A phenylalanine in the tryptophan-rich loop near the N-terminus is the most distinctive residue of this site, which also takes in helical surface nearby. The target was a NifU-like domain protein from an unclassified Planctomycetota bacterium, and the binder was a 94-residue minibinder. All structures and outcomes described here were computed, and none was checked by experiment.

Target sequence: MKWSWWPFGRRRVATGDPARVAQAEAVLAELRPRFRADGGDVTLLGVDGGRVRVELRGACRSCAASVLTLKGALEPRLREQLDWFERLDS

Starting binder: DDDFEELEYSDEDYKKMVFMFRFLRKMLKKRRRKNRDDPRRMRRYDEFDRRFDRERPIVENIERLLKEGRRPPKKDMVRLMRFAKEFLEKVLQQ

Modelled complex:
Amino acid sequence: MKWSWWPFGRRRVATGDPARVAQAEAVLAELRPRFRADGGDVTLLGVDGGRVRVELRGACRSCAASVLTLKGALEPRLREQLDWFERLDS
Amino acid sequence: DDDFEELEYSDEDYKKMVFMFRFLRKMLKKRRRKNRDDPRRMRRYDEFDRRFDRERPIVENIERLLKEGRRPPKKDMVRLMRFAKEFLEKVLQQ
């Protein structure tokens, strides 16, 4: 079974500077169990300068309120862990 | 058994692993500072700090080979993937 939540060897290749992509992936991986416990998930789409782009899925696929709650948990953690972080785009 | 040995790794994947390894060690250092008063966690952090030291020469060799335009051994990538997974599960996702 492939390790789909790591940024290695696969079709969902996040774009951007490899160092920043790797760092963002580590932060997402740290939080992913919390998202999954709430029935959601997070996928890194890319990093462009200080902008981190993700796809967030809430408890139901289209639940905007659930997505906003996940974004609210993720953005402060990214800012805490990544010195170069400027904004989260979802 | 995990599928790490069955994957194909690009030069970009090796570069990401070098950056990931160093960033994971920085995350460990932050955890140590925040949990100084928890002896059980600190013993685990000490164990992983030693394991980071053990893996560091392999990461440095990967970085060197990439700068020389040479392909790093796949077995080293697999070893580092397994280490990173264990660190994530036992330290970061607690």

The binder's first helix lay across that phenylalanine, target F8, and the target helix that follows it, while its third helix met target W3, W6 and F8. Each variant was compared with its parent, the best design up to that point. Below, residues belong to the binder unless assigned to the target.

The first variant combined E8S, D13L, F19V and M20K. Loop residue E8 had grazed target G9. In the first helix, D13 had touched target F8 and hydrogen-bonded to the G9 backbone, F19 had covered target P18 and A19, and M20 had nestled among target W6, P7, F8, A22 and A26. The predicted verdict was strongly detrimental, and the parent stayed. No reliable pose emerged. A charge in M20's nonpolar surroundings was a plausible cause, though not an isolated one.

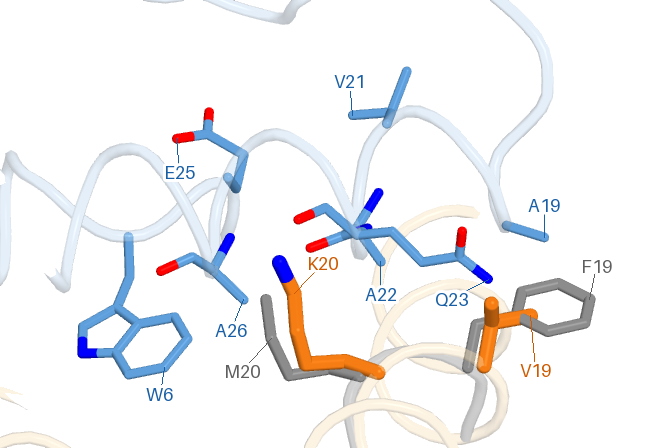
M20K and F19V laid onto the parent's pose near target W6, A19, A22 and A26, with old side chains gray, new ones orange and target residues blue. Throughout, dashed lines are the polar contacts of just the one model drawn; some don't hold up in repeat predictions, and the text doesn't count them.

K16L replaced a first-helix lysine that had touched target P7, F8 and P18 and hydrogen-bonded to the P7 backbone. Predicted binding showed a large increase, and this variant became the parent. The leucine lay against target F8, A19 and A22. Matching this nonpolar patch, with no charge to strip of water, was probably worth more than the lost hydrogen bond.

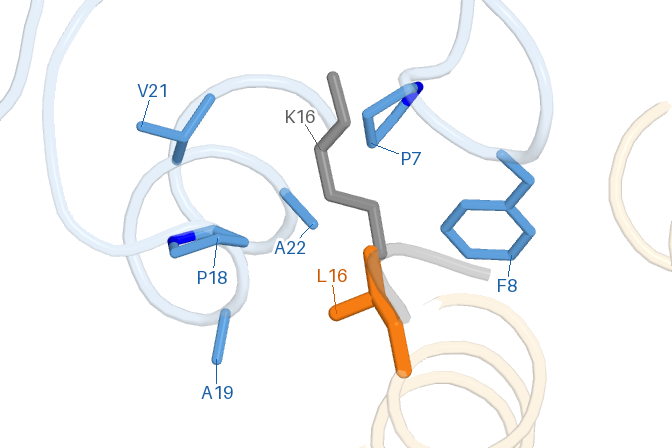
K16L beside target P7, F8, A19 and A22.

F19H altered a ring that now rested on target A19 and Q23. It left the modelled hold on the target tighter and was carried forward. The histidine met target P18 and A19, while Y9 and D13 regained contact with the target's loop. A smaller, more polar ring may have let the helix settle better.

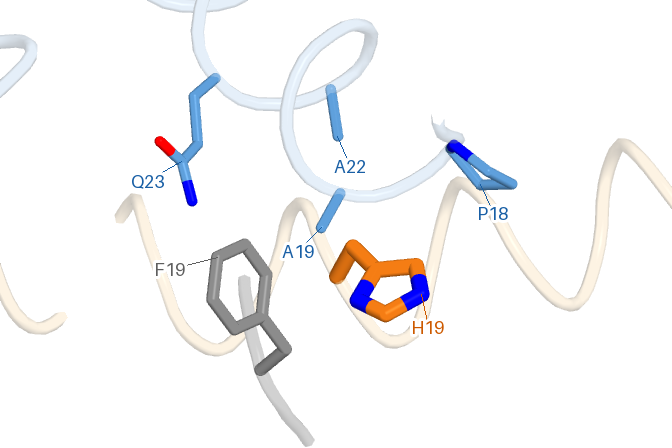
F19H beside target P18, A19 and Q23.

Q93N shortened a glutamine at the end of the third helix that had touched target E30 and P33 and hydrogen-bonded to the A29 backbone. Predicted binding stayed put, and the parent was retained. The asparagine reached only target P33, which suggested that the hydrogen bond was dispensable.

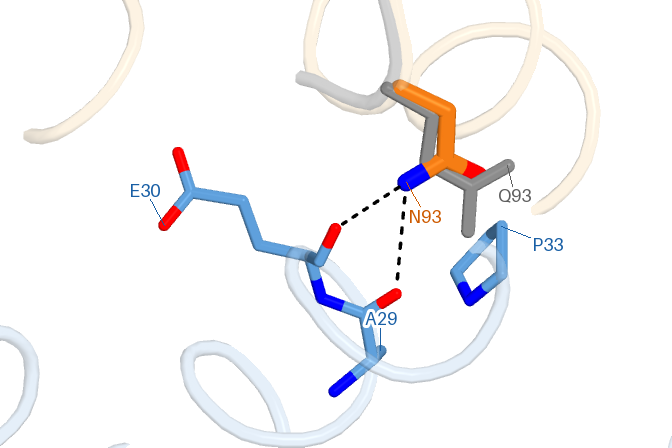
Q93N beside target A29, E30 and P33.

Q93I made the same position nonpolar. The computed verdict was detrimental, so glutamine remained. Isoleucine touched target E30 and P33 without a hydrogen bond. Since asparagine had lost that bond harmlessly, the likelier problem was a branched hydrocarbon at a polar edge.

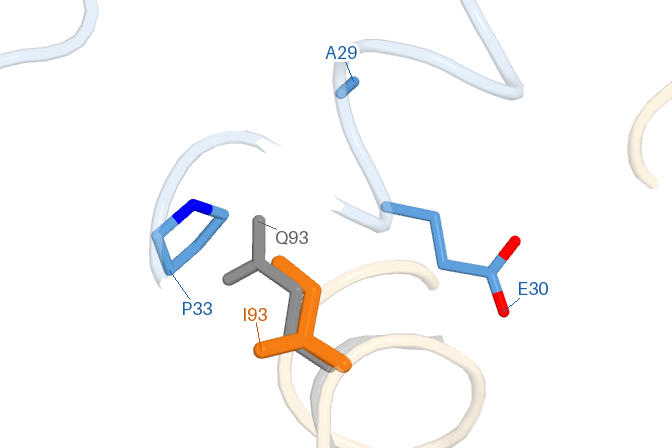
Q93I beside target A29, E30 and P33.

D3E, E6D, L16I and I62M came together. Only L16 had made steady contacts, with target P7, F8, V21 and A22. Predicted binding showed no real difference, and the parent stood. Isoleucine kept all of these except P7, and the other positions stayed clear of the target. Position 16 apparently accepted either aliphatic shape.

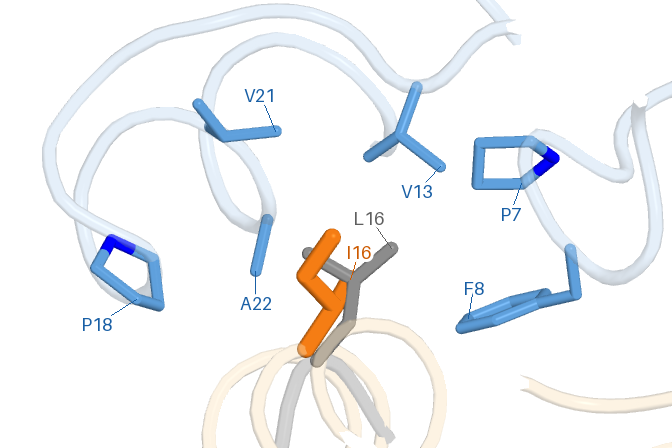
L16I among target P7, F8, V21 and A22.

L92N replaced a third-helix leucine that had leaned on target E30. It left the modelled hold looser and was dropped. The asparagine hydrogen-bonded to target E30 and R77, but F23 lost target Q81 and L88 lost target A29. Hydrogen bonds to charged residues must compete with water, and these probably failed to repay the lost packing.

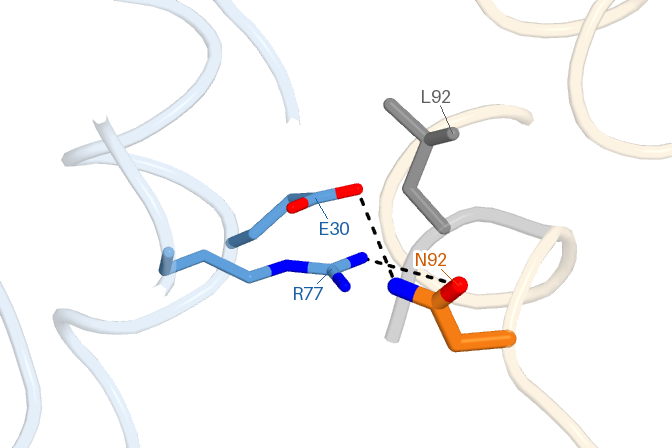
L92N near target E30 and R77, with the parent laid onto the new pose.

D13N neutralized the aspartate that touched target F8 and bonded to the G9 backbone. Expected binding held steady, and aspartate was kept. The asparagine still met target F8, although the hydrogen bond disappeared and Y9 slipped off that ring. Neither the charge nor the bond seemed essential.

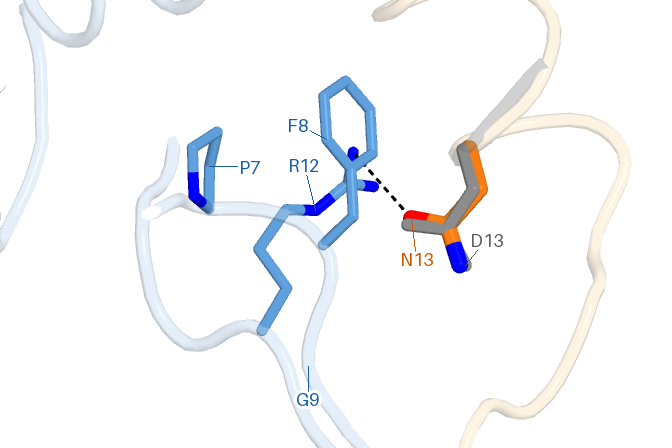
D13N beside target F8 and G9.

M20F enlarged the side chain lodged among target W6, F8, A22, E25 and A26. The change was predicted to be inconsequential and was not adopted. Phenylalanine met the same residues, while F4, M81 and K85 gained contact with target W6. The pocket appeared to have room for a ring without rewarding it.

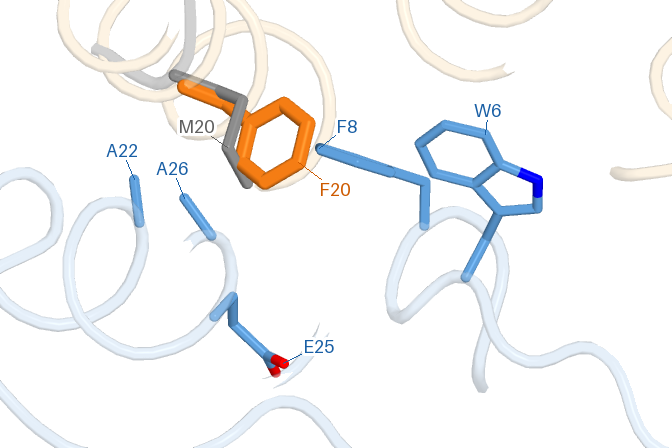
M20F among target W6, F8, A22 and A26.

F23I removed a first-helix ring that had spanned target Q23, A26, Q81 and L82. Predicted binding showed a large decrease, and the parent stayed. The binder could no longer be placed with confidence. Isoleucine was perhaps too short to bridge these separate stretches of the target chain.

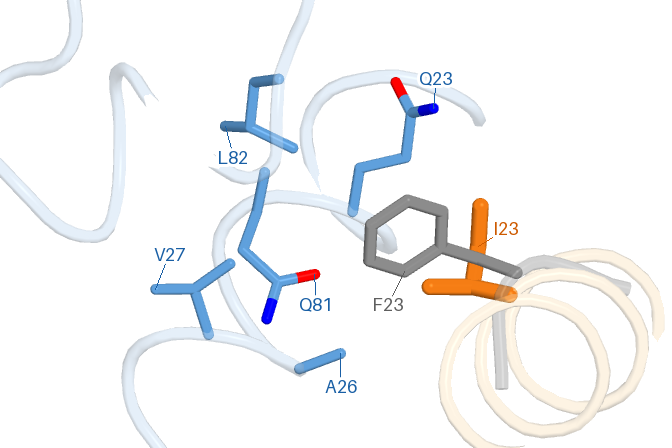
F23I near target Q23, A26, Q81 and L82.

F23L offered the same target residues leucine, which branches farther from the backbone. It left the modelled hold far looser and was rejected. Again no dependable pose was found. Hydrophobicity alone was apparently insufficient, which pointed to the reach and flat face of the ring.

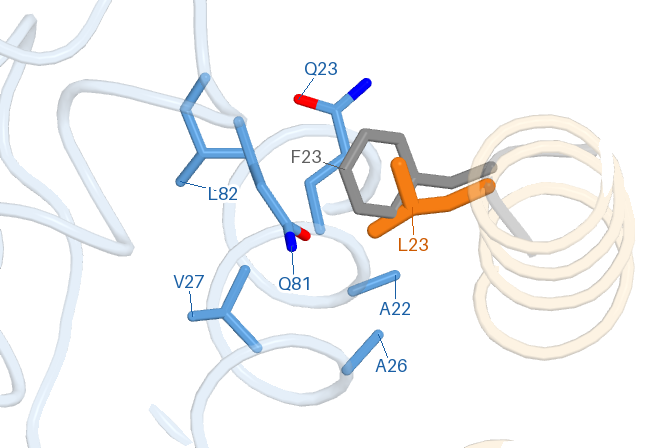
F23L near target Q23, A26, Q81 and L82.

The next variant joined E12L, K15E, L88I and Q93N. E12 and K15, in the first helix, had lacked stable contacts. In the third, L88 had touched target W5, W6 and A29, and Q93 had met target A29, E30 and P33. Predicted binding went up, and all four changes passed to the new parent. L12 reached target V13 and P18, E15 touched target P18, and I88 met target W3, W6 and A29. N93 now hydrogen-bonded to the target backbone at A29 and E30. Elsewhere, D3 formed a salt bridge with target R10, and E89 bonded to target W3. Broader coverage probably helped, but no single change could be credited, and Q93N alone had been neutral.

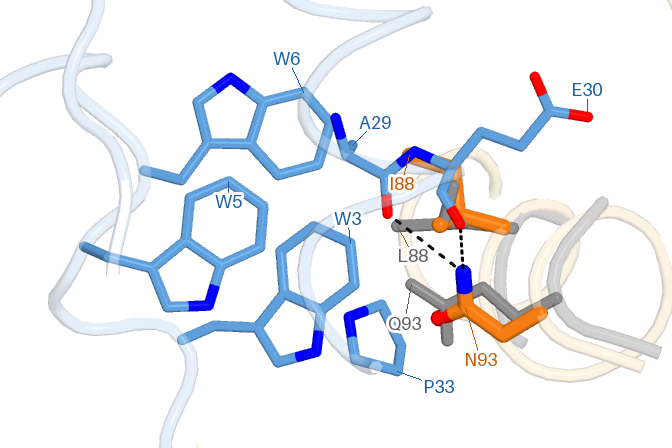
L88I and Q93N near target W3, W6, A29, E30 and P33.

M17Q, F23L, K85L and L92I were then combined. M17 had touched target F8, K85 target W3, and L92 target E30, while F23 now lay on target Q23, A26, V27 and L82. The computed verdict was severely detrimental, and the parent stood. No credible pose remained. F23L had done as much alone, so it could have accounted for the result.

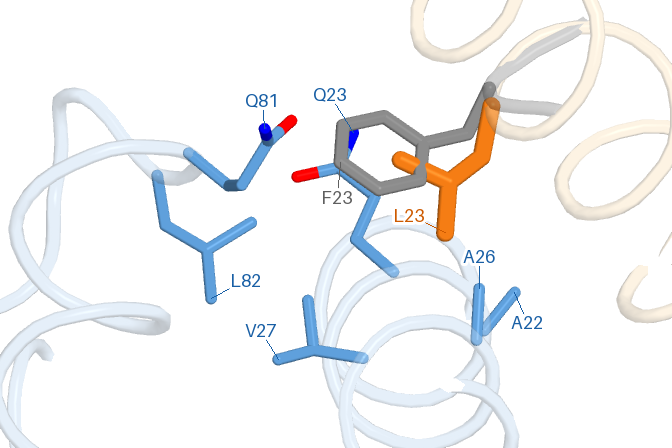
F23L laid onto the parent's pose near target Q23, A26, V27 and L82.

Another variant carried L24V, M81Y, A84M and I88L. L24 had brushed target A26. In the third helix, M81 had touched target F8, A84 target W6, and I88 target W3, W6 and A29. Predicted binding fell sharply, and the changes were discarded. V24 and M84 kept the old partners, Y81 added target W6, and L88 traded target W3 for A26. However, M20 lost target A22, M27 lost target E30, and the D3 salt bridge broke. Extra bulk around target W6 may have displaced the binder, though the contacts did not explain so large a loss.

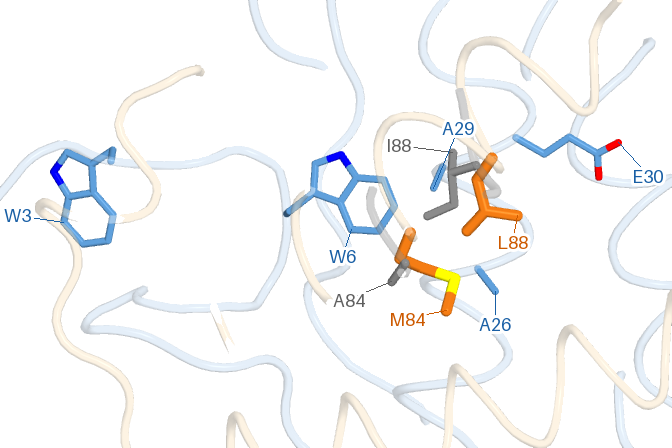
I88L and A84M near target W3, W6, A26 and A29.

Y9E, E15K, F23M and I88S followed. Loop residue Y9 had rested on target F8 and G9, E15 on target P18, F23 on its patch around target A26, and I88 on target W3, W6 and A29. The set left the modelled hold far looser, so the parent remained. No trustworthy pose resulted. Losing the ring at 23 was a likely contributor, but nonpolar packing had also been given up at 9 and 88.

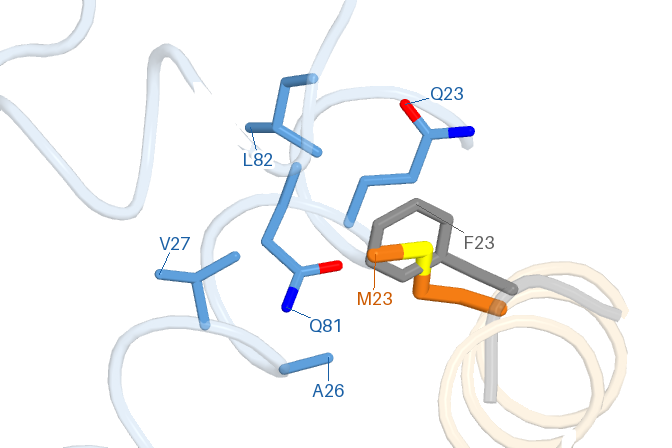
F23M near target Q23, A26, V27 and L82.

E15M, F23N, M77V and K85F altered residues that had touched, respectively, target P18, the patch around target A26, target F8 and target W3. Expected binding went far down, and none was kept. The binder's position was again uncertain. A small polar residue at 23 was the leading suspect, and the effect of a ring at 85 could not be separated out.

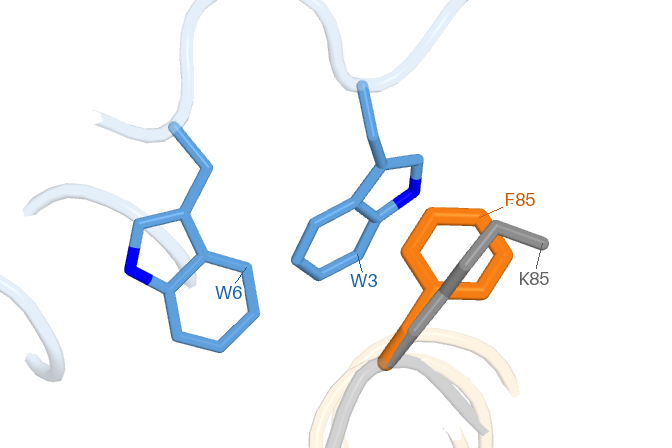
K85F laid onto the parent's pose near target W3 and W6.

D3E, now alone, lengthened the loop aspartate that paired with target R10. The predicted effect was inconsequential, and aspartate stayed. Glutamate lost the salt bridge and only skimmed target M1, W3 and S4. An ion pair between two loops probably contributed little.

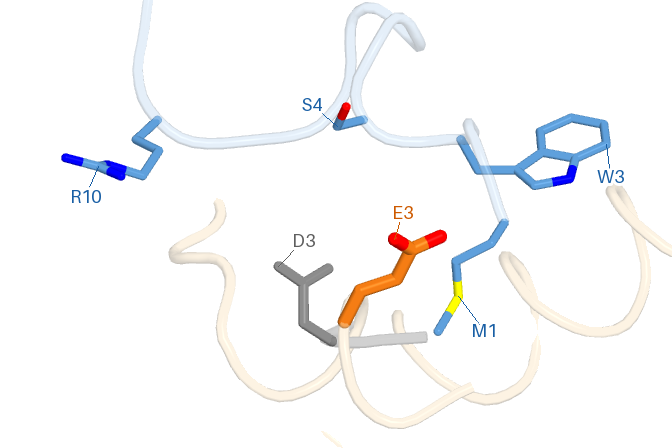
D3E near target M1, W3, S4 and R10.

M20F, F23V, R31S and K85Y were made together. M20 had filled its pocket beside target W6 and F8, F23 had spanned target Q23, A26, V27 and L82, and K85 had touched target W3. R31 had formed a salt bridge with target E30 while lying near the like charge of target R77. Predicted binding decreased, and the parent was retained. F20 kept the same partners and Y85 met target W3, W5 and W6, but V23 reached only target Q23 and S31 lost contact. Shrinking residue 23 probably hurt, while the added rings may have helped preserve a pose.

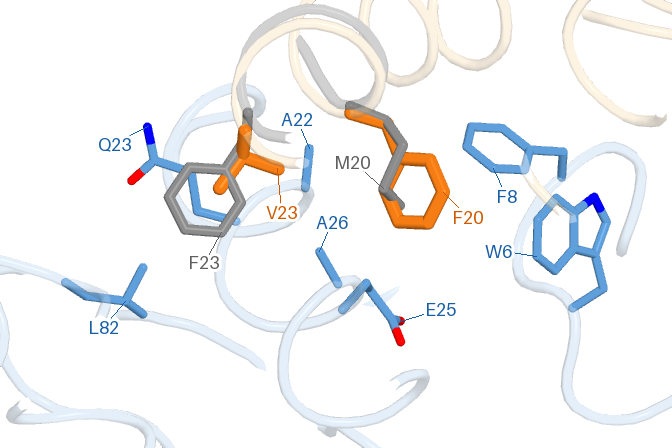
M20F and F23V near target W6, F8, Q23, A26 and L82.

The best design overall carried E12L, K15E, K16L, F19H, L88I and Q93N, and was predicted to bind far better than the starting binder, with a confidently modelled interface.

Final binder: DDDFEELEYSDLDYELMVHMFRFLRKMLKKRRRKNRDDPRRMRRYDEFDRRFDRERPIVENIERLLKEGRRPPKKDMVRLMRFAKEFIEKVLNQ

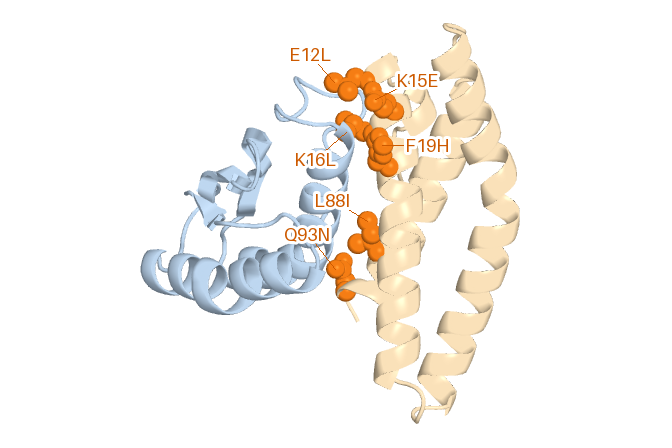
The whole final complex, with the target pale blue, the binder pale orange and side chains that differ from the start as orange spheres.

For this target, the predictions favored a first helix with a largely nonpolar face: phenylalanine at 23 against target A26, V27 and L82, methionine or phenylalanine at 20 beside target W6 and F8, and leucine or probably isoleucine at 16 against target F8 and A22. Histidine was preferred to phenylalanine at 19, and leucine to asparagine at 92. Position 93 was better served by an amide than by isoleucine. Leucine at 12 and isoleucine at 88 belonged to a favorable set, but their individual worth remained unknown.

The predictions argued most consistently against replacing F23 with a nonaromatic residue. They also disfavored lysine at 16 and, less certainly, a charge at 20 or added bulk at 81 and 84. Individual hydrogen bonds and salt bridges at the rim appeared to matter less than well-fitted nonpolar packing at the center.